An arginine on a helix sits in the middle of this site on methylated-DNA--[protein]-cysteine S-methyltransferase, a DNA repair protein from Armatimonadota. The binder is an antibody Fv, numbered sequentially along each chain. All structures and changes in binding described here are predicted rather than measured.

Target: MDELWELVKKIPRGRVAAYGALGAALSRPVSGYLVGRMMANCPPDVPWWRVVDRHGKMVVAKRDPVAAETQRRRLENEKTEMADEDTVSPSAFIDPDLL

Starting antibody: VH: QVQLVQSGAEVKKPGSSVKVSCKASGYSISNYLSHWVRQAPGQGLEWIGYIIPVVDWIEYNQKFKDKATITADESTNTAYMELSSLRSEDTAVYYCAREDEYNYYWGQGTLVTVSS VL: DIQMTQSPSTLSASVGDRVTITCSASSSLSEVHWYQQKPGKAPKLLIYTTNNLQSGVPARFSGSGSGTEFTLTISSLQPDDFATYYCHQTVGNRYTFGQGTKVEVK

The two are predicted to dock like this:
Amino acid sequence: MDELWELVKKIPRGRVAAYGALGAALSRPVSGYLVGRMMANCPPDVPWWRVVDRHGKMVVAKRDPVAAETQRRRLENEKTEMADEDTVSPSAFIDPDLL
Amino acid sequence: QVQLVQSGAEVKKPGSSVKVSCKASGYSISNYLSHWVRQAPGQGLEWIGYIIPVVDWIEYNQKFKDKATITADESTNTAYMELSSLRSEDTAVYYCAREDEYNYYWGQGTLVTVSS
Amino acid sequence: DIQMTQSPSTLSASVGDRVTITCSASSSLSEVHWYQQKPGKAPKLLIYTTNNLQSGVPARFSGSGSGTEFTLTISSLQPDDFATYYCHQTVGNRYTFGQGTKVEVK
């Protein structure tokens, strides 16, 4: 699914997008759930760590705690604004339709 | 109501191929994961792979990636799985299933028997 | 791929027995799910995300565990519970079932 990967690659450093918003922005819209399943196998050059749920939570933690810690570390390295230790700030979100 | 109806039982010779169909009703397969799972007689469940038709996304269990080919036809709302180079150990009931988070809606199963 | 091994493979039990089935994973998992299957029928979800009881499933079923070891417990076996049980995981779009544990009449 090249369209999703190209959309995620456009998320700027220090910003994030929600699973559901990414799904809605595809030419054939899909649910955030499906985006989540597809992201589990994203190519290595896709910035998967910039995708979070609509509340700023890193839902990867439910399935893979090691990946969740990697996600947190990469977001910190990019200076992504956080609302708390585990929550990305609303100010960091972008609308994928504007990419 | 969600329903998955599979094609009928098949008897095949070693070395041949088989294509099993799974027709969905009550929903569109376009936006769901459609899985294939097999169960050999007296054995456990073995995941083969899935397809997401709307984005033409297919994932395989590594064991089956050279054995199984999963496809879908959105116009007929039908998923397919083709098995090639059949051997006797491929004798099993093959299920299709729609993923619903942690649960599945299952087809009735299709017995494929491989014998000489 | 993650391998899941259930123990025991077959278990003979009587109505009223406490039954414990274990599932060992080849690498650490955050969660597993448990299914029940009767002959000629599709699997039925019992427990999701390790310890959450699916709607409509009797309270005698419970799940626990973490890391590489998970358990399904039936506190007092009933006649309807003679079936085969599978643990299942879906991490990283890698779908694995345990080999199954058949619970049969002693």

That arginine, target R37, initially rests against heavy-chain L33, forms a salt bridge with heavy-chain E99, and hydrogen-bonds to light-chain N93 and Y95. Nearby, target Y33, L34 and M38 offer aromatic and nonpolar surface. Each step mutates the parent, meaning the best design so far, and is compared with it.

## Step 1

What does heavy-chain E59Y, in CDR-H2, do?

Prediction: It is expected to enhance affinity and is carried forward. Like the glutamate, the tyrosine only grazes target N41. The benefit may be indirect, since light-chain V91 now lies against target D64 and light-chain Y95 against target R37.

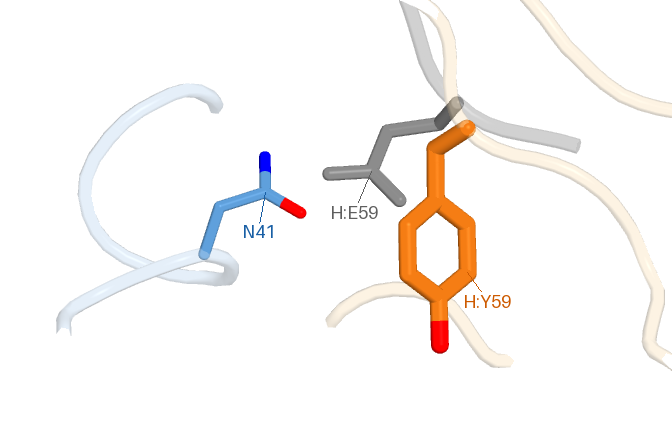
Heavy-chain E59Y beside target N41, with the old side chain gray, the new one orange and the target blue. Here and below, any dashes link polar atoms that lie close in one sampled model; a bond that most other predictions lack is treated as absent in the text.

## Step 2

How do heavy-chain E99D and N103D fare in CDR-H3?

Prediction: The pair is expected to hurt. Aspartate 99, a carbon shorter than glutamate, keeps the hydrogen bond to target Y33 but loses the salt bridge to target R37. Position 103 makes no lasting contact either way, and neither mutation's share is isolated.

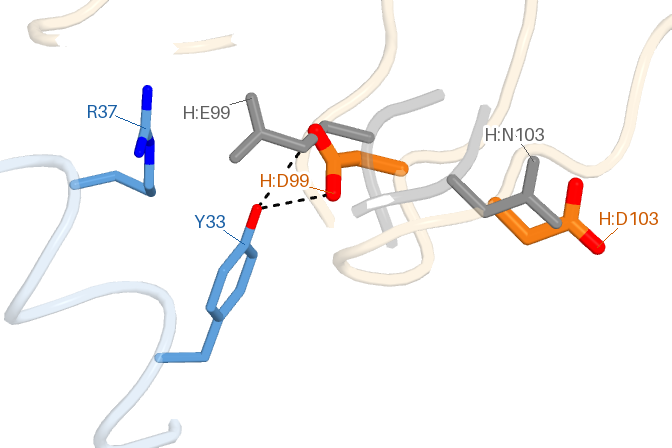
Heavy-chain E99D and N103D with target Y33 and R37.

## Step 3

What if heavy-chain E99D comes with light-chain V91G, in CDR-L3?

Prediction: Affinity is expected to stay about level, so the parent stands. The salt bridge to target R37 goes, and glycine gives up valine's packing against target R63 and D64. New contacts from heavy-chain I52 and W57 to target M38 may compensate.

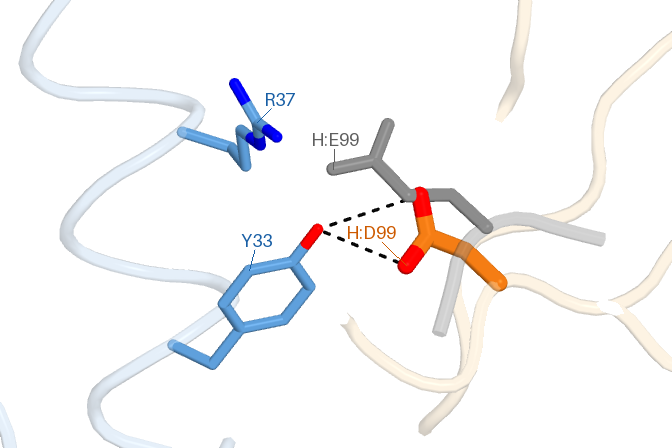
Heavy-chain E99D with target Y33 and R37.

## Step 4

And if heavy-chain E99D is paired with Y50S?

Prediction: This combination is expected to help, and both mutations join the parent. Serine drops the hydrogen bond to target N41, and aspartate the salt bridge to target R37. However, heavy-chain I52 and W57 meet target M38, and heavy-chain Y59 settles against target N41. Removing a bulky ring may let CDR-H2 fit more closely.

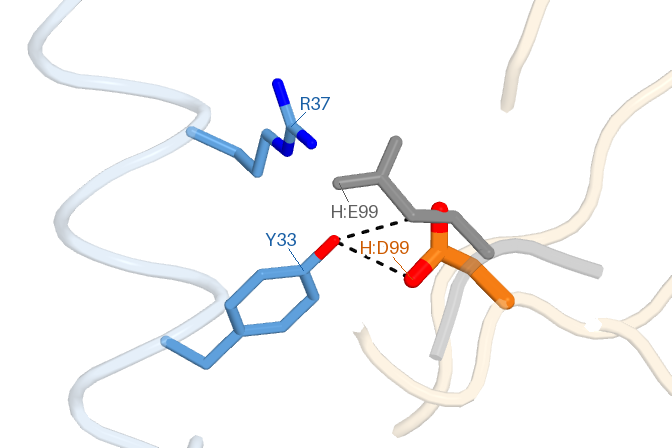
Heavy-chain E99D near target Y33 and R37.

## Step 5

What follows from heavy-chain V54W and D99L?

Prediction: They are expected to reduce affinity sharply. In the parent, the CDR-H2 valine touches target R28, and the aspartate hydrogen-bonds to target Y33, which a leucine side chain cannot do. The variant cannot be placed reliably, so its contacts are unknown.

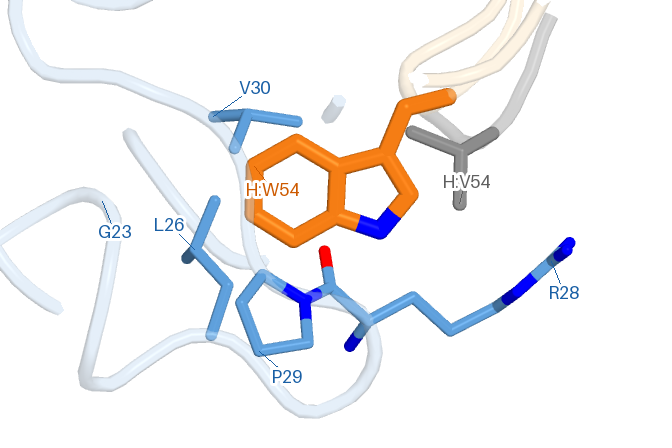
Heavy-chain V54W laid onto the parent's pose, near target L26, R28, P29 and V30.

## Step 6

What happens when heavy-chain S50Y and Y59E restore the starting residues?

Prediction: Reverting is expected to hurt greatly. Glutamate hydrogen-bonds to target N41 in place of the ring's packing, while tyrosine 50 only brushes target R37 and N41. A small residue at 50 with a ring at 59 seems to suit this helix better.

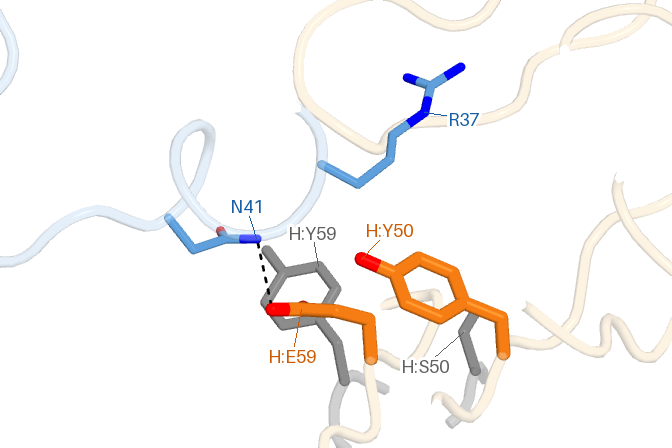
Heavy-chain Y59E and S50Y with target R37 and N41.

## Step 7

Do heavy-chain N31V, in CDR-H1, and V54D change binding?

Prediction: A large loss of affinity is expected. Aspartate gains a salt bridge to target R28, but valine cannot keep asparagine's hydrogen bond to the backbone of target P29. The new charge pair may not repay that loss and the cost of shedding water.

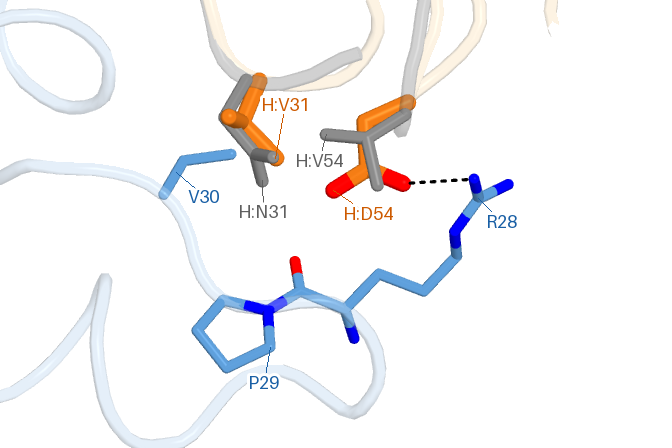
Heavy-chain V54D and N31V with target R28, P29 and V30.

## Step 8

How does heavy-chain L33F, in CDR-H1, compare?

Prediction: It is expected to reduce affinity greatly. The ring keeps contact with target R37 and reaches target L34, but heavy-chain N31 loses its bond to target P29 and heavy-chain I52 leaves target M38. The extra bulk probably displaces its neighbours.

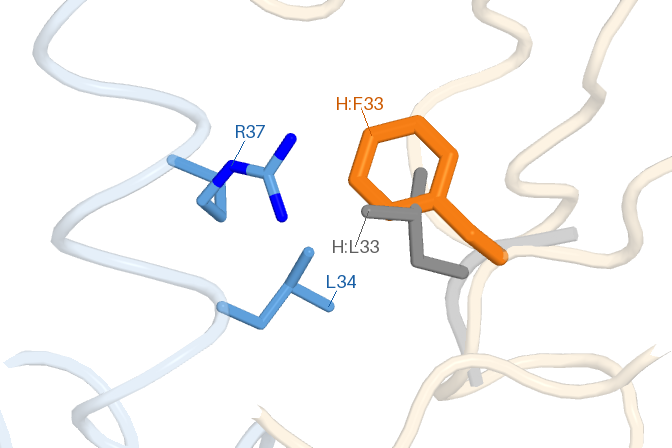
Heavy-chain L33F with target L34 and R37.

## Step 9

What about heavy-chain W57Y and Y59E, both in CDR-H2?

Prediction: Together they are expected to hurt. Tyrosine 57 retains target M38, reaches target M1 and hydrogen-bonds to target N41. Yet glutamate 59 hardly meets that asparagine, and light-chain N93 loses its bond to it, which may outweigh the gains.

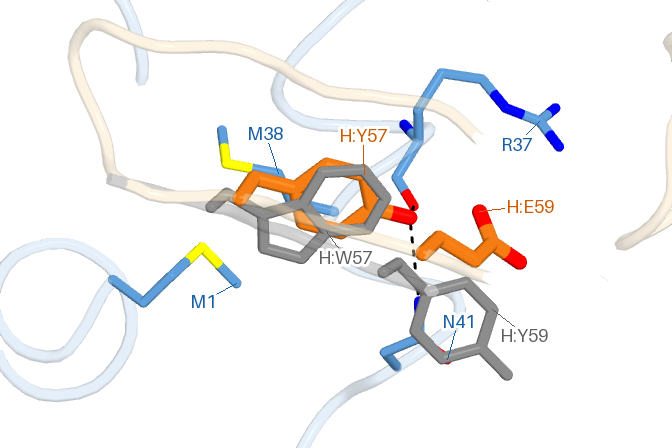
Heavy-chain W57Y and Y59E with target M1, R37, M38 and N41.

## Step 10

What comes of heavy-chain V54W with light-chain T90W?

Prediction: The tryptophans are expected to reduce affinity. The heavy-chain one adds hydrogen bonds to target R28 and P29, while heavy-chain E74 and N31 lose their links to those residues. In CDR-L3, tryptophan replaces threonine's hydrogen bonds to target R37 with packing against target R37 and R63, possibly a poor trade beside a charged group.

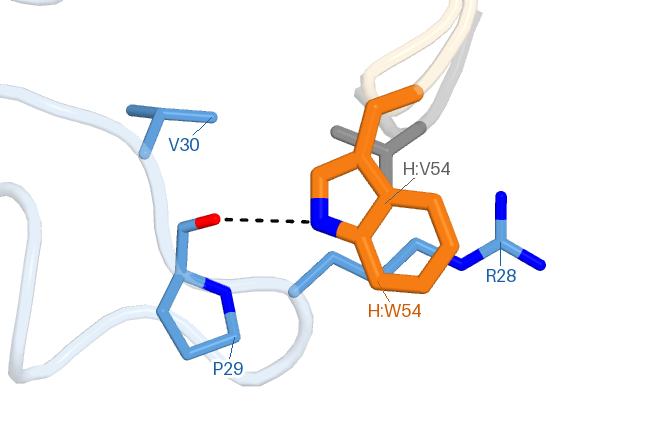
Heavy-chain V54W with target R28, P29 and V30.

## Step 11

Where do heavy-chain Y102H, in CDR-H3, and light-chain V91G lead?

Prediction: They are expected to enhance affinity, and both are kept. Neither residue at 102 holds a contact with the target, and glycine gives up valine's contact with target R63. The contacts do not explain this gain.

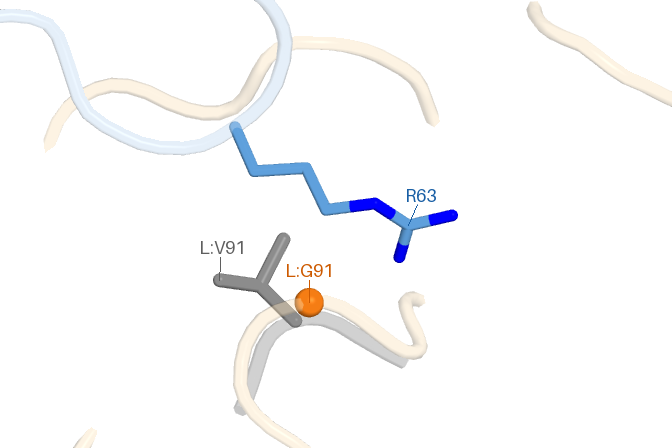
Light-chain V91G with target R63.

## Step 12

What is the effect of heavy-chain L33Q?

Prediction: Glutamine is expected to hurt badly. It only skims target R37, where leucine fits closely, and light-chain T90 loses a hydrogen bond to that arginine. A polar amide seems a poor substitute for leucine's nonpolar support.

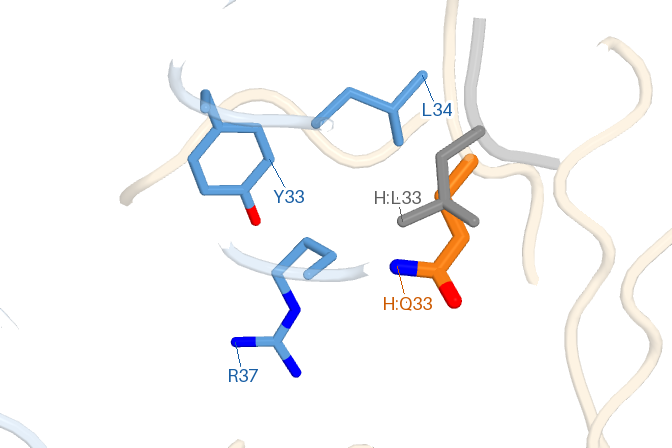
Heavy-chain L33Q with target Y33, L34 and R37.

## Step 13

How does heavy-chain L33V do alongside light-chain T90W?

Prediction: Expected affinity falls steeply. Valine still touches target R37, and heavy-chain D99 gains a salt bridge to it. But the threonine's hydrogen bonds to that arginine vanish, as does the bond from light-chain N93 to its backbone. Either mutation could be responsible.

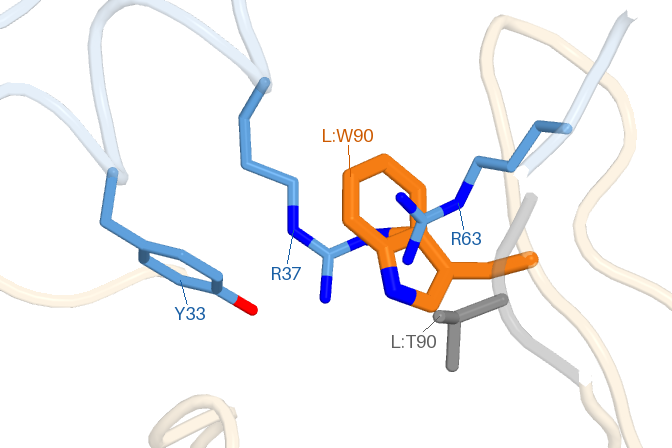
Light-chain T90W with target Y33, R37 and R63.

## Step 14

What does heavy-chain L33K bring?

Prediction: Lysine is expected to reduce affinity severely. No trustworthy pose emerges, but replacing the leucine beside target R37 with a positive charge plausibly causes repulsion.

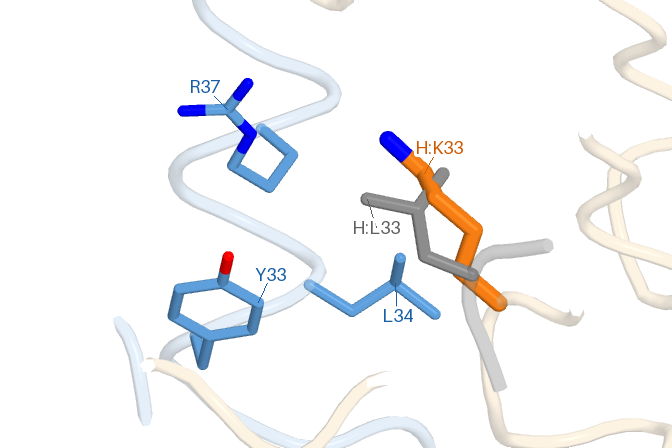
Heavy-chain L33K with target Y33, L34 and R37.

## Step 15

Do heavy-chain I52L, in CDR-H2, and D99N make a difference?

Prediction: They are expected to hurt greatly. The pose shifts, with position 52 moving from target L34 and M38 to target M1 and N41. Asparagine loses aspartate's hold on target Y33, and heavy-chain L33 parts from target R37. Even chemically similar replacements can rearrange a modelled interface.

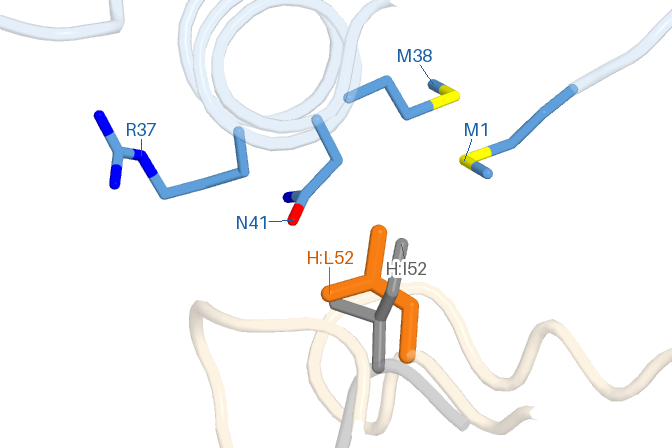
Heavy-chain I52L with target M1, R37, M38 and N41, the parent laid onto the new pose.

## Step 16

What results from heavy-chain L33Y with light-chain Y95Q?

Prediction: This pair is expected to reduce affinity sharply. Both original residues lie against target R37, and the CDR-L3 tyrosine also hydrogen-bonds to it. The mutations may disrupt the arginine's seat, though the pose is too uncertain to tell.

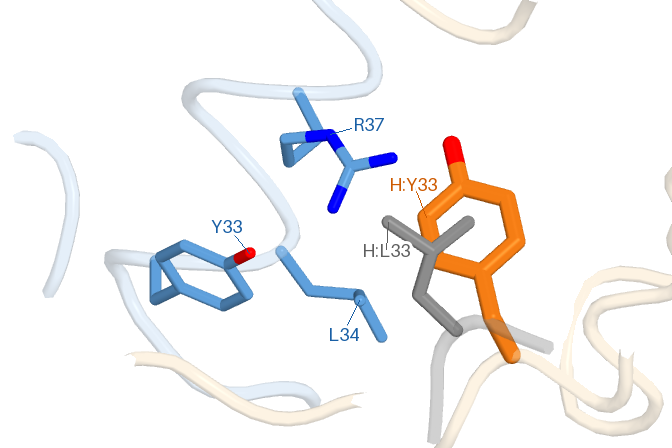
Heavy-chain L33Y with target Y33, L34 and R37.

## Step 17

How does heavy-chain Y59H fare?

Prediction: Little change in affinity is expected, and the parent stays. Histidine only grazes target N41, giving up tyrosine's packing and hydrogen bond, which suggests those contacts contribute little here.

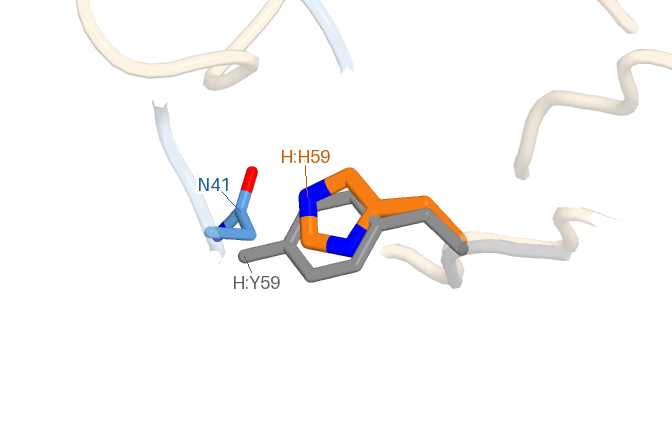
Heavy-chain Y59H with target N41.

## Step 18

What does light-chain S30Q do in CDR-L1?

Prediction: It is expected neither to help nor to hurt, and is not kept. Glutamine stays against target R63 but loses serine's hydrogen bond to the backbone of target K62, so that bond appears dispensable.

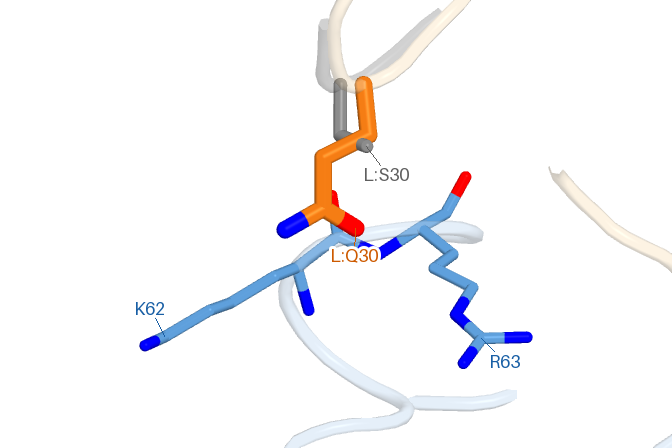
Light-chain S30Q with target K62 and R63.

## The resulting design

The best design comes from step 11 and carries heavy-chain Y50S, E59Y, E99D and Y102H with light-chain V91G. Its predicted binding is far better than that of the starting antibody.

Final antibody: VH: QVQLVQSGAEVKKPGSSVKVSCKASGYSISNYLSHWVRQAPGQGLEWIGSIIPVVDWIYYNQKFKDKATITADESTNTAYMELSSLRSEDTAVYYCARDDEHNYYWGQGTLVTVSS VL: DIQMTQSPSTLSASVGDRVTITCSASSSLSEVHWYQQKPGKAPKLLIYTTNNLQSGVPARFSGSGSGTEFTLTISSLQPDDFATYYCHQTGGNRYTFGQGTKVEVK

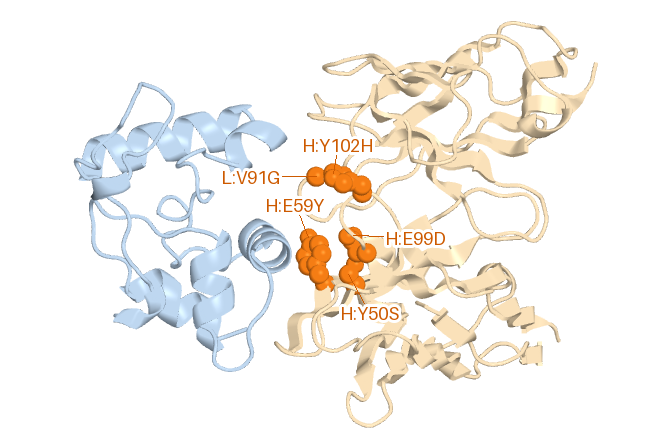
The final complex, with the target pale blue, the antibody pale orange and side chains that differ from the start as orange spheres.

## What the target wants

The predictions favor surrounding target R37 with a nonpolar leucine at heavy-chain 33 and hydrogen-bonding partners at light-chain T90, N93 and Y95. A salt bridge to this arginine appears optional.

Around that centre, they favor hydrophobic heavy-chain I52, V55 and W57 over the patch formed by target M1, L34 and M38, and an acidic residue at heavy-chain 99 bonding to target Y33. At the target's loop, heavy-chain N31 bonds to the backbone of target P29, while heavy-chain V54 and E74 meet target R28. Tyrosine or histidine suits heavy-chain 59, beside target N41. Heavy-chain S50, D99 and H102 and light-chain G91 are supported only in combination.

The clearest things to avoid are phenylalanine, glutamine and lysine at heavy-chain 33, each predicted to be very costly alone. Designs with tryptophan at light-chain 90, tryptophan or aspartate at heavy-chain 54, or leucine or asparagine at heavy-chain 99 are also disfavored, although each includes another mutation. Overall, the predictions favor preserving the fit around the target's helix over adding contacts that disturb it.